The target was a BON domain-containing protein.

Target sequence: MYMPWPLPDENWFADTSRQPEPDHEDLRLEALVAQRLSIDWTTRRQQITVAVQNRVVILAGVVSNANARQVAADLAYDVPGVFDICNTLRLSGPRRSHR

Starting minibinder sequence: SPPELSVAQALAVMERVVELLWDGKMTPEMQLWYQAMIRRRFPKMSRREAGTVMNKLKDIVDEASSVEEAKRRAKELLEELEAAR

Backbone model:
């Protein structure tokens, strides 16, 4: 998709979103990412959900600190075959924009 | 090939990302799209590096006392990236 100008609003994204179903390679990558997150000291106690679609890793859940958020992405990028990461992890505690 | 973003356009991208994060409106599709937009200013930036920039913007939003402070810090981050390109 070429970049539209002016910048789109959030409604544009809702109309253009498409997610292919995971294939065998996506499921393999999901397992490898989840394994790395379960071993590493920084991420092993965090409640992180991993999904992979079209070689893109989606990290979701709540973590206790910003370092864990970054380390989770770094561990996922290090798995060969991962194309990109969408890191949606949130920090525990009050959200500023809604609290 | 699409044109490279100007500095003013890159700042607009960074500020929109801050606004979306501040208001809790960033979706996964939007996040990937804005990560790609950042790379349009910095063509040598890898997807991994763009993801790191996005995480830095999330840290900024999490730490800032106001959206205006978050935007100021995002501009400082953009200036750092510009100096390093």
């Amino acid at each position: 998709m070429y970049m539209p100008w002016p910048l789109p609003d959030e409604n544009w994204f809702a109309d253009t979103s498409r997610q292919p179903e995971p294939d065998h390679e996506d499921l393999r990558l999901e397992a490898l990412v989840a394994q790395r997150l379960s071993i590493d000291w920084t991420t092993r106690r965090q409640q992180i959900t991993v999904a992979v679609q079209n070689r893109v890793v989606i990290l979701a859940g709540v973590v206790s600190n910003a370092n864990a958020r970054q380390v989770a992405a770094d561990l996922a990028y290090d798995v060969p075959g991962v194309f990109d990461i969408c890191n949606t992890l949130r920090l525990s505690g009050p959200r500023r924009s809604h609290r | 090939s699409p044109p490279e973003l100007s500095v003013a356009q890159a700042l607009a991208v960074m500020e929109r990302v801050v606004e979306l994060l501040w208001d809790g409106k960033m979706t996964p599709e939007m996040q990937l799209w804005y990560q790609a937009m950042i790379r349009r200013r910095f063509p040598k930036m890898s997807r991994r590096e763009a993801g790191t920039v996005m995480n830095k913007l999330k840290d900024i939003v999490d730490e800032a006392s106001s959206v205006e402070e978050a935007k100021r810090r995002a501009k400082e981050l953009l200036e750092e990236l510009e100096a390093a390109r």

Nothing here rests on a binding measurement; structures and outcomes alike are predictions.

The first trial, R48V, ranked far worse than the starting design. On the binder's third helix, Arg48 had formed salt bridges with the target's Asp74 and Asp78 while lying against its Tyr77. Valine has neither the reach nor the charge for that role, which probably explains why the variant could not be placed reliably on the target.

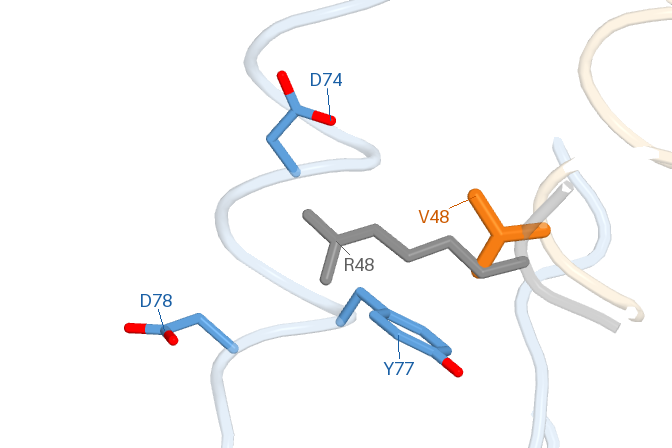
R48V beside target Asp74, Tyr77 and Asp78, with the old side chain gray, the new one orange and the target's residues blue. Here and below, any dashes link polar atoms that lie close in one sampled model; the discussion ignores those that don't recur across predictions.

Q35K, on the second helix, was expected to enhance affinity greatly. The binder's Gln35 had only grazed target Asp84 and Ile85, whereas lysine made a salt bridge to the former and a hydrogen bond to the backbone of the latter. Nearby, binder Pro28 settled against target Cys86, and binder Leu32 against target Asp84. A long, positive side chain apparently fastened the helix to this target strand, and the variant became the incumbent.

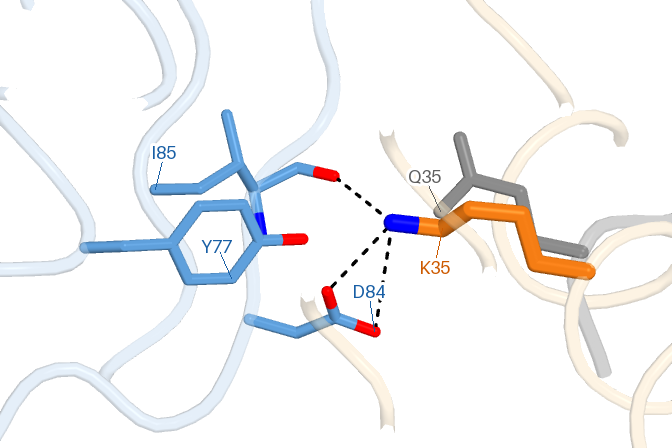
Q35K with target Tyr77, Asp84 and Ile85.

The combination of A12S, M30Y, W33L and R48Y scored far below the incumbent. No dependable binding arrangement emerged. The binder's Trp33 had nestled among target residues including Leu7, Pro8, Trp12 and Phe13, a surface that leucine would cover less fully, and tyrosine at binder position 48 could not preserve the salt bridges. Either loss may have mattered, as may the other swaps.

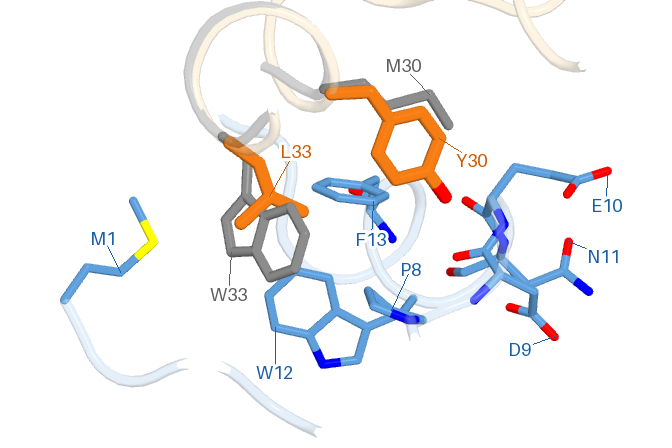
W33L and M30Y, overlaid on the earlier design's pose, near target Pro8, Glu10, Trp12 and Phe13.

Q31N ranked about level with the incumbent and was not kept. Shortening this second-helix amide exchanged a hydrogen bond to the backbone of target Asn87 for packing against target Cys86, which binder Leu32 ceased to touch. Binder Trp22 also moved from the target's Arg96 to its His98. The gains and losses seemed to cancel.

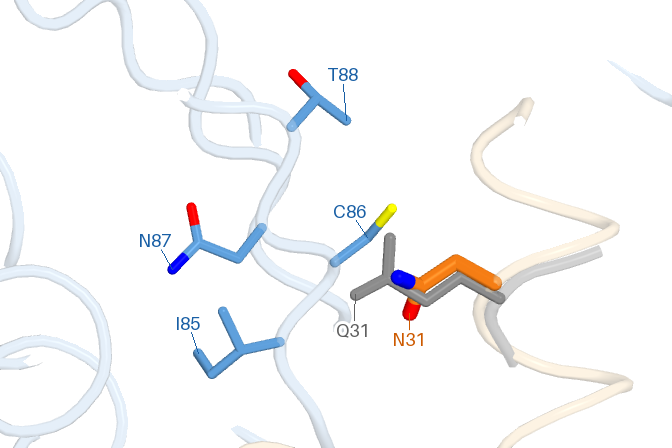
Q31N alongside target Cys86 and Asn87.

Together, R40A, R47F and D62N came out far behind in the prediction. In the incumbent, binder Arg40 and Arg47 had hydrogen-bonded to target Met1 and Tyr77 respectively, and binder Asp62 had paired with target Arg69. The variant neutralized all these side chains and had no trustworthy placement, so the damage could not be assigned to any one swap.

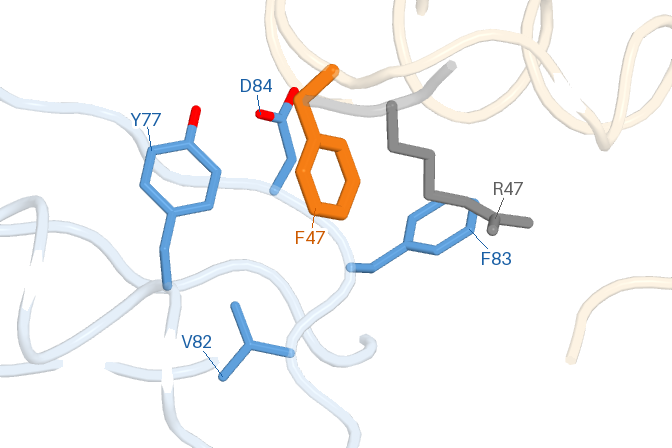
R47F near target Tyr77, Phe83 and Asp84.

A trial of E29L, M30Y, W33L and R47W was far inferior by the score. Leucine could not supply side-chain hydrogen bonds where binder Glu29 had engaged target Thr16 and Ser17. The binder also lost the broad ring of Trp33, along with the arginine that had lain against target Phe83 and Asp84. With the modelled complex too uncertain to read, these remained only possible causes.

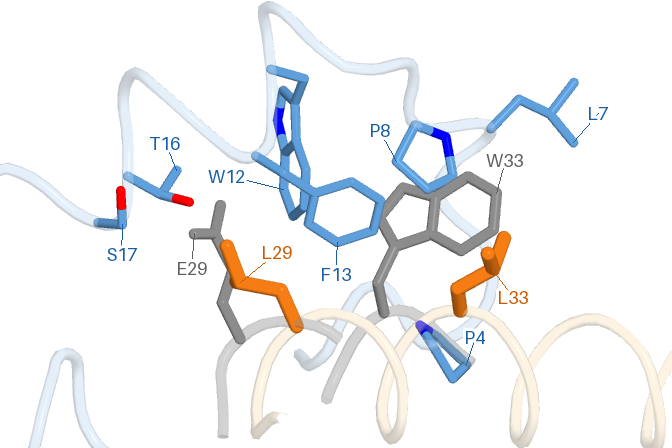
W33L and E29L with target Leu7, Trp12, Phe13, Thr16 and Ser17.

On its own, M30W was expected to reduce affinity sharply. Met30, on the binder's second helix, had rested against target Glu10 and Phe13; tryptophan kept Phe13 but touched the target's Pro8 in place of Glu10. Binder Lys25 lost its salt bridge to target Glu10, and binder Tyr34 parted from target Phe13. The rigid ring may have crowded a space that flexible methionine fitted.

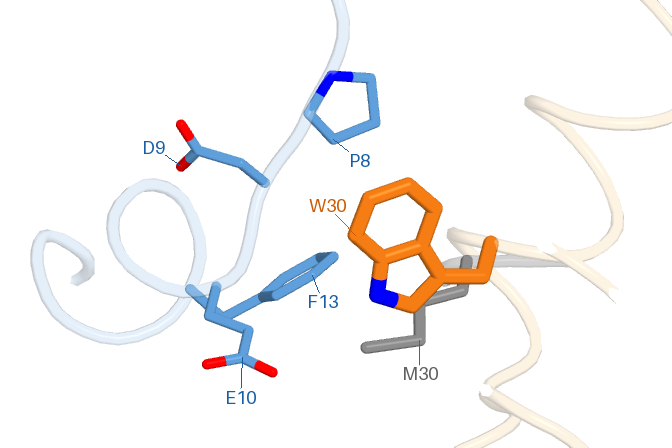
M30W among target Pro8, Glu10 and Phe13.

D62S, on the third helix, ranked far worse than the incumbent. Binder Asp62 had paired with target Arg69 and touched target Leu91, while serine merely brushed target His98. Packing between binder Lys58 and target Arg69 disappeared too, as did that between binder Trp22 and target Arg96. The carboxylate probably both balanced Arg69 and held it in position for neighboring contacts.

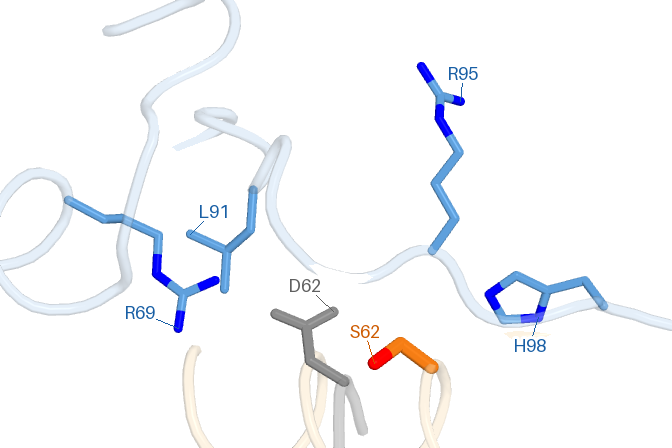
D62S with target Arg69, Leu91 and His98.

The variant carrying V13Q, W22Y, T52Y and D62Y scored far below the incumbent. It did find new partners: binder Tyr52 hydrogen-bonded to target Asp74, and binder Tyr62 to the backbone of target Ser92 and Pro94. However, the binder shifted, position 62 lost its salt bridge, position 13 left target Leu7, and binder Trp33 left target Phe13. The added contacts evidently did not compensate.

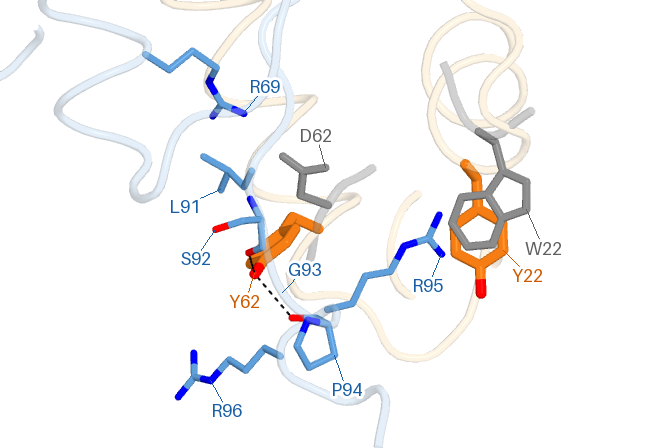
D62Y and W22Y near target Arg69, Leu91, Ser92, Pro94 and Arg95.

K25R, R47E, D62L and S66E jointly came out far behind in the prediction, with no convincing bound arrangement. The swaps reversed the charge at binder position 47, beside the acidic target Asp84, and removed an acidic partner of target Arg69. Poorer charge matching was a plausible cause, although the loop swaps at 25 and 66 could not be excluded.

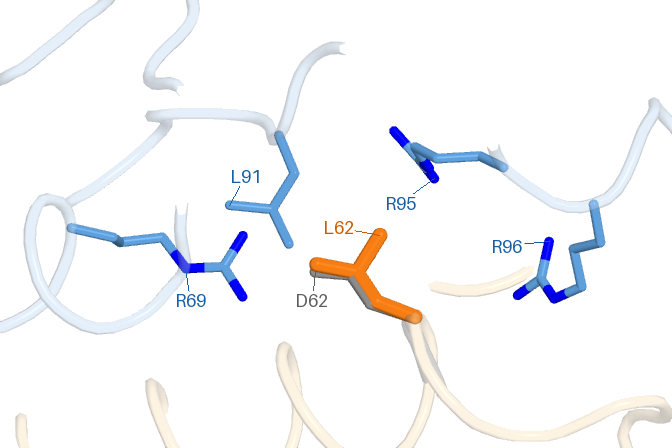
D62L, overlaid on the earlier design's pose, with target Arg69, Leu91, Arg95 and Arg96.

A large reduction in affinity was expected from R16Y, Q31S, W33I and N55S. Binder Arg16, Gln31 and Asn55 had hydrogen-bonded to target Pro8, Asn87 and Gln70 respectively. The serines may have been too short to do likewise, and isoleucine offered less surface than tryptophan. As in the earlier trials that replaced binder Trp33, the binding geometry was unresolved.

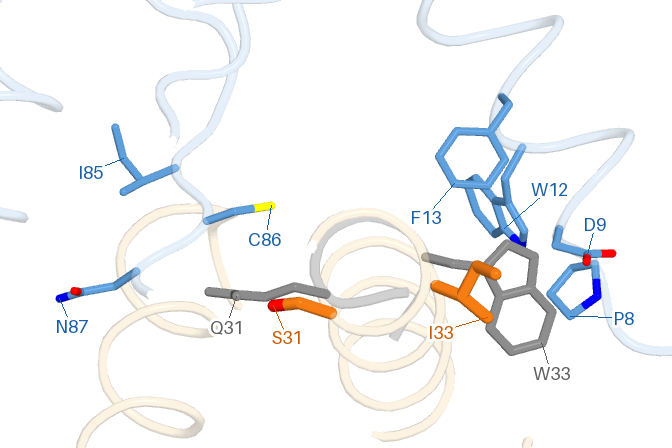
W33I and Q31S with target Pro8, Trp12, Phe13, Cys86 and Asn87.

The set R16K, L32M, A36Q and R47K ranked worse than the incumbent. Binder Met32 and Lys47 stayed against the target around Asp84, and binder Gln36 found no lasting partner. Binder Lys16 still touched target Leu7 but lacked arginine's hydrogen bond to the target's Pro8 backbone, and the salt bridge to target Glu10 vanished. These polar losses may have contributed.

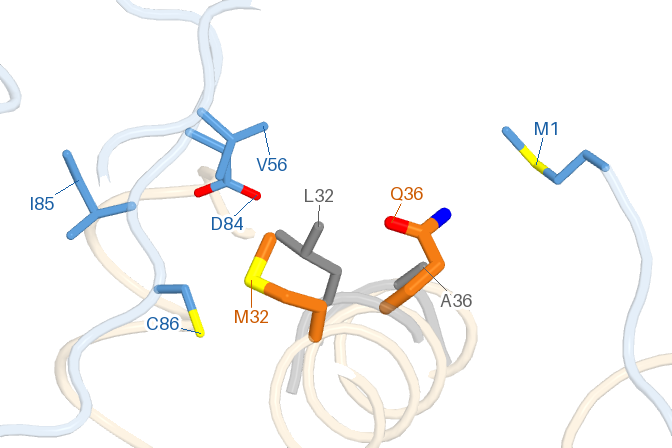
L32M and A36Q near target Val56, Asp84, Ile85 and Cys86.

Q31N, K58M and E63D together scored above the incumbent and were all carried forward. Binder Asn31 again lay against target Cys86, and binder Asp63 made no steady contact. On the third helix, Met58 gave up lysine's hydrogen bond to target Asn87 but packed against the target's Arg69 and Thr88. Since Q31N alone had been neutral, removing a positive charge beside Arg69 was an attractive explanation, though K58M was never isolated.

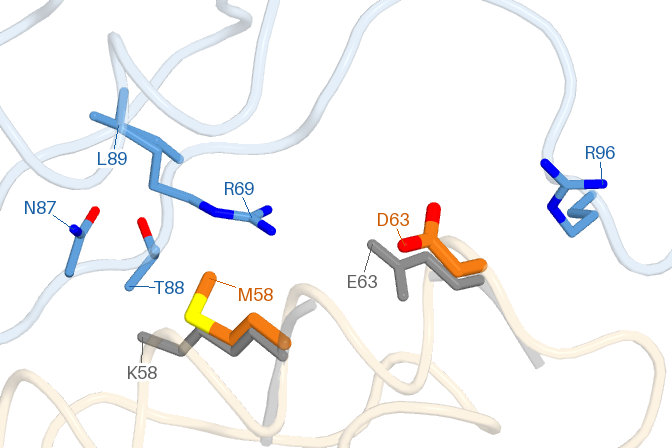
K58M and E63D with target Arg69, Asn87 and Thr88.

Against this new incumbent, K25R, W33L, R48Y and M58E were far inferior by the score. The binder could not be positioned with any certainty. Glutamate at its position 58 might in principle have suited target Arg69, but any such benefit was presumably outweighed by again losing the ring of binder Trp33 and the charge of binder Arg48.

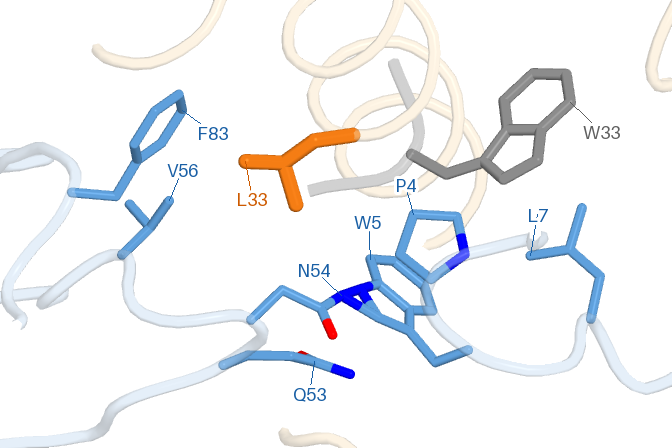
W33L with target Pro4, Trp5, Leu7, Val56 and Phe83.

The trial of L20M, L21G, R40K and R47K ranked far worse. Binder Lys47 retained the arginine's contacts, but Lys40 no longer reached target Met3, and packing against target Leu7, Ser17 and Asp84 thinned elsewhere. Binder Asp62 gained a salt bridge to target Arg90. Glycine may also have loosened the binder's first helix, an effect that contacts alone would not reveal.

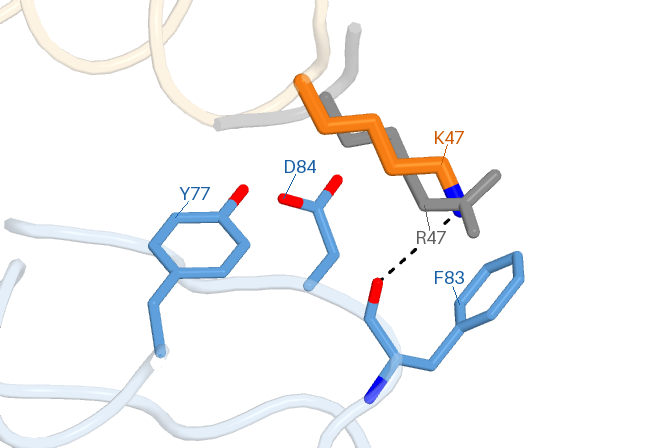
R47K beside target Tyr77, Phe83 and Asp84.

D23E, D59N and S65K left predicted affinity essentially unchanged, and the incumbent stayed. Binder Asn59 replaced a salt bridge to target Arg69 with a hydrogen bond, suggesting that a neutral polar group sufficed there. Binder Glu23 approached the like charge of target Glu10 without an evident net penalty, and binder Lys65 had no steady partner.

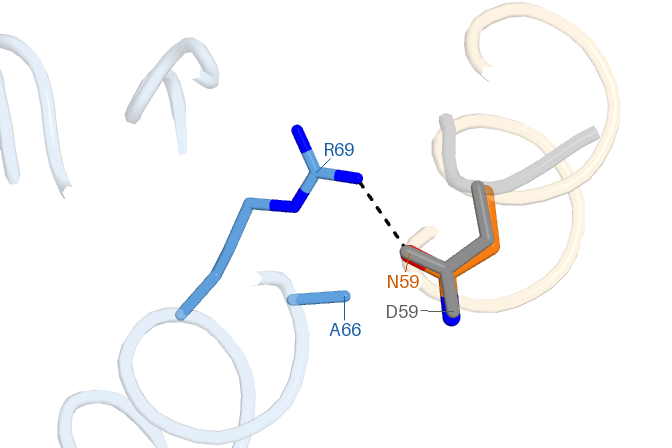
D59N with target Ala66 and Arg69.

Q9E, D23E, K25H and D59N came out ahead in the prediction and gave the next incumbent. Binder Asn59 again hydrogen-bonded to target Arg69, but binder Glu9 and His25 abandoned target Trp5 and Glu10 respectively. The binder shifted, bringing its Glu29 against target Phe13 while its Val13 and Tyr34 lost their packing. Comparison with the preceding trial pointed toward Q9E or K25H, yet the contacts, mostly losses, did not explain the gain.

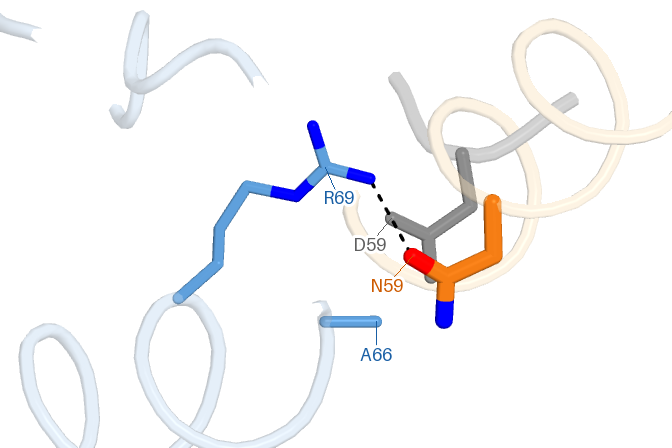
D59N next to target Ala66 and Arg69.

A10V, R16Q, E29K and S65K scored on a par with that incumbent and were not adopted. Binder Lys29 lost the contact with target Phe13, while the other positions had been touching the target faintly or not at all. These sites appeared to be peripheral in the shifted arrangement.

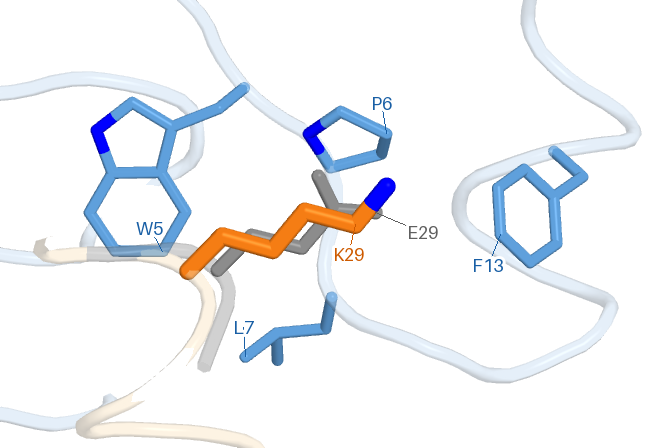
E29K with target Trp5, Pro6, Leu7 and Phe13.

The best design overall carried Q9E, D23E, K25H, Q31N, Q35K, K58M, D59N and E63D. It ranked far better than the start, and its interface was predicted with confidence.

Final sequence: SPPELSVAEALAVMERVVELLWEGHMTPEMNLWYKAMIRRRFPKMSRREAGTVMNKLMNIVDDASSVEEAKRRAKELLEELEAAR

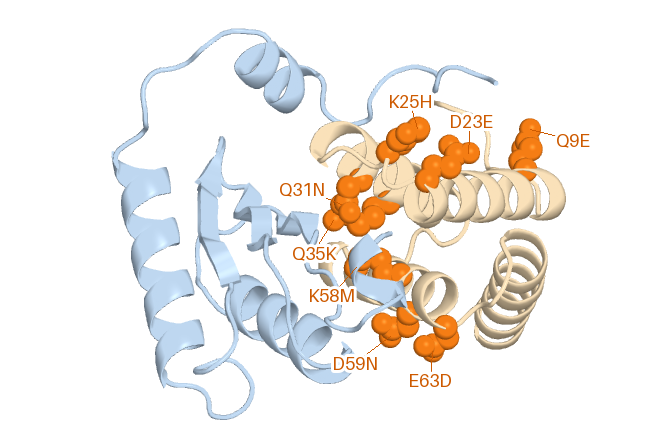
The whole final complex, with the target pale blue, the binder pale orange and side chains that differ from the start as orange spheres.

For this target, the predictions favored well-placed complementary charges: binder Lys35 for target Asp84, binder Arg48 for target Asp74 and Asp78, and binder Asp62 for target Arg69. Each was supported by a single swap. Combined swaps gave weaker support to a large aromatic at binder position 33, against the target's proline-rich N-terminal stretch, and to arginine at binder position 47, beside target Phe83 and Asp84. Around target Arg69, the binder did well with an uncharged methionine at 58 and accepted an amide at 59, while its position 31 took either glutamine or asparagine. The predictions argued against tryptophan at binder position 30, against removing the charge at 48 or 62, and against combinations that shrank the binder's Trp33 to an aliphatic side chain.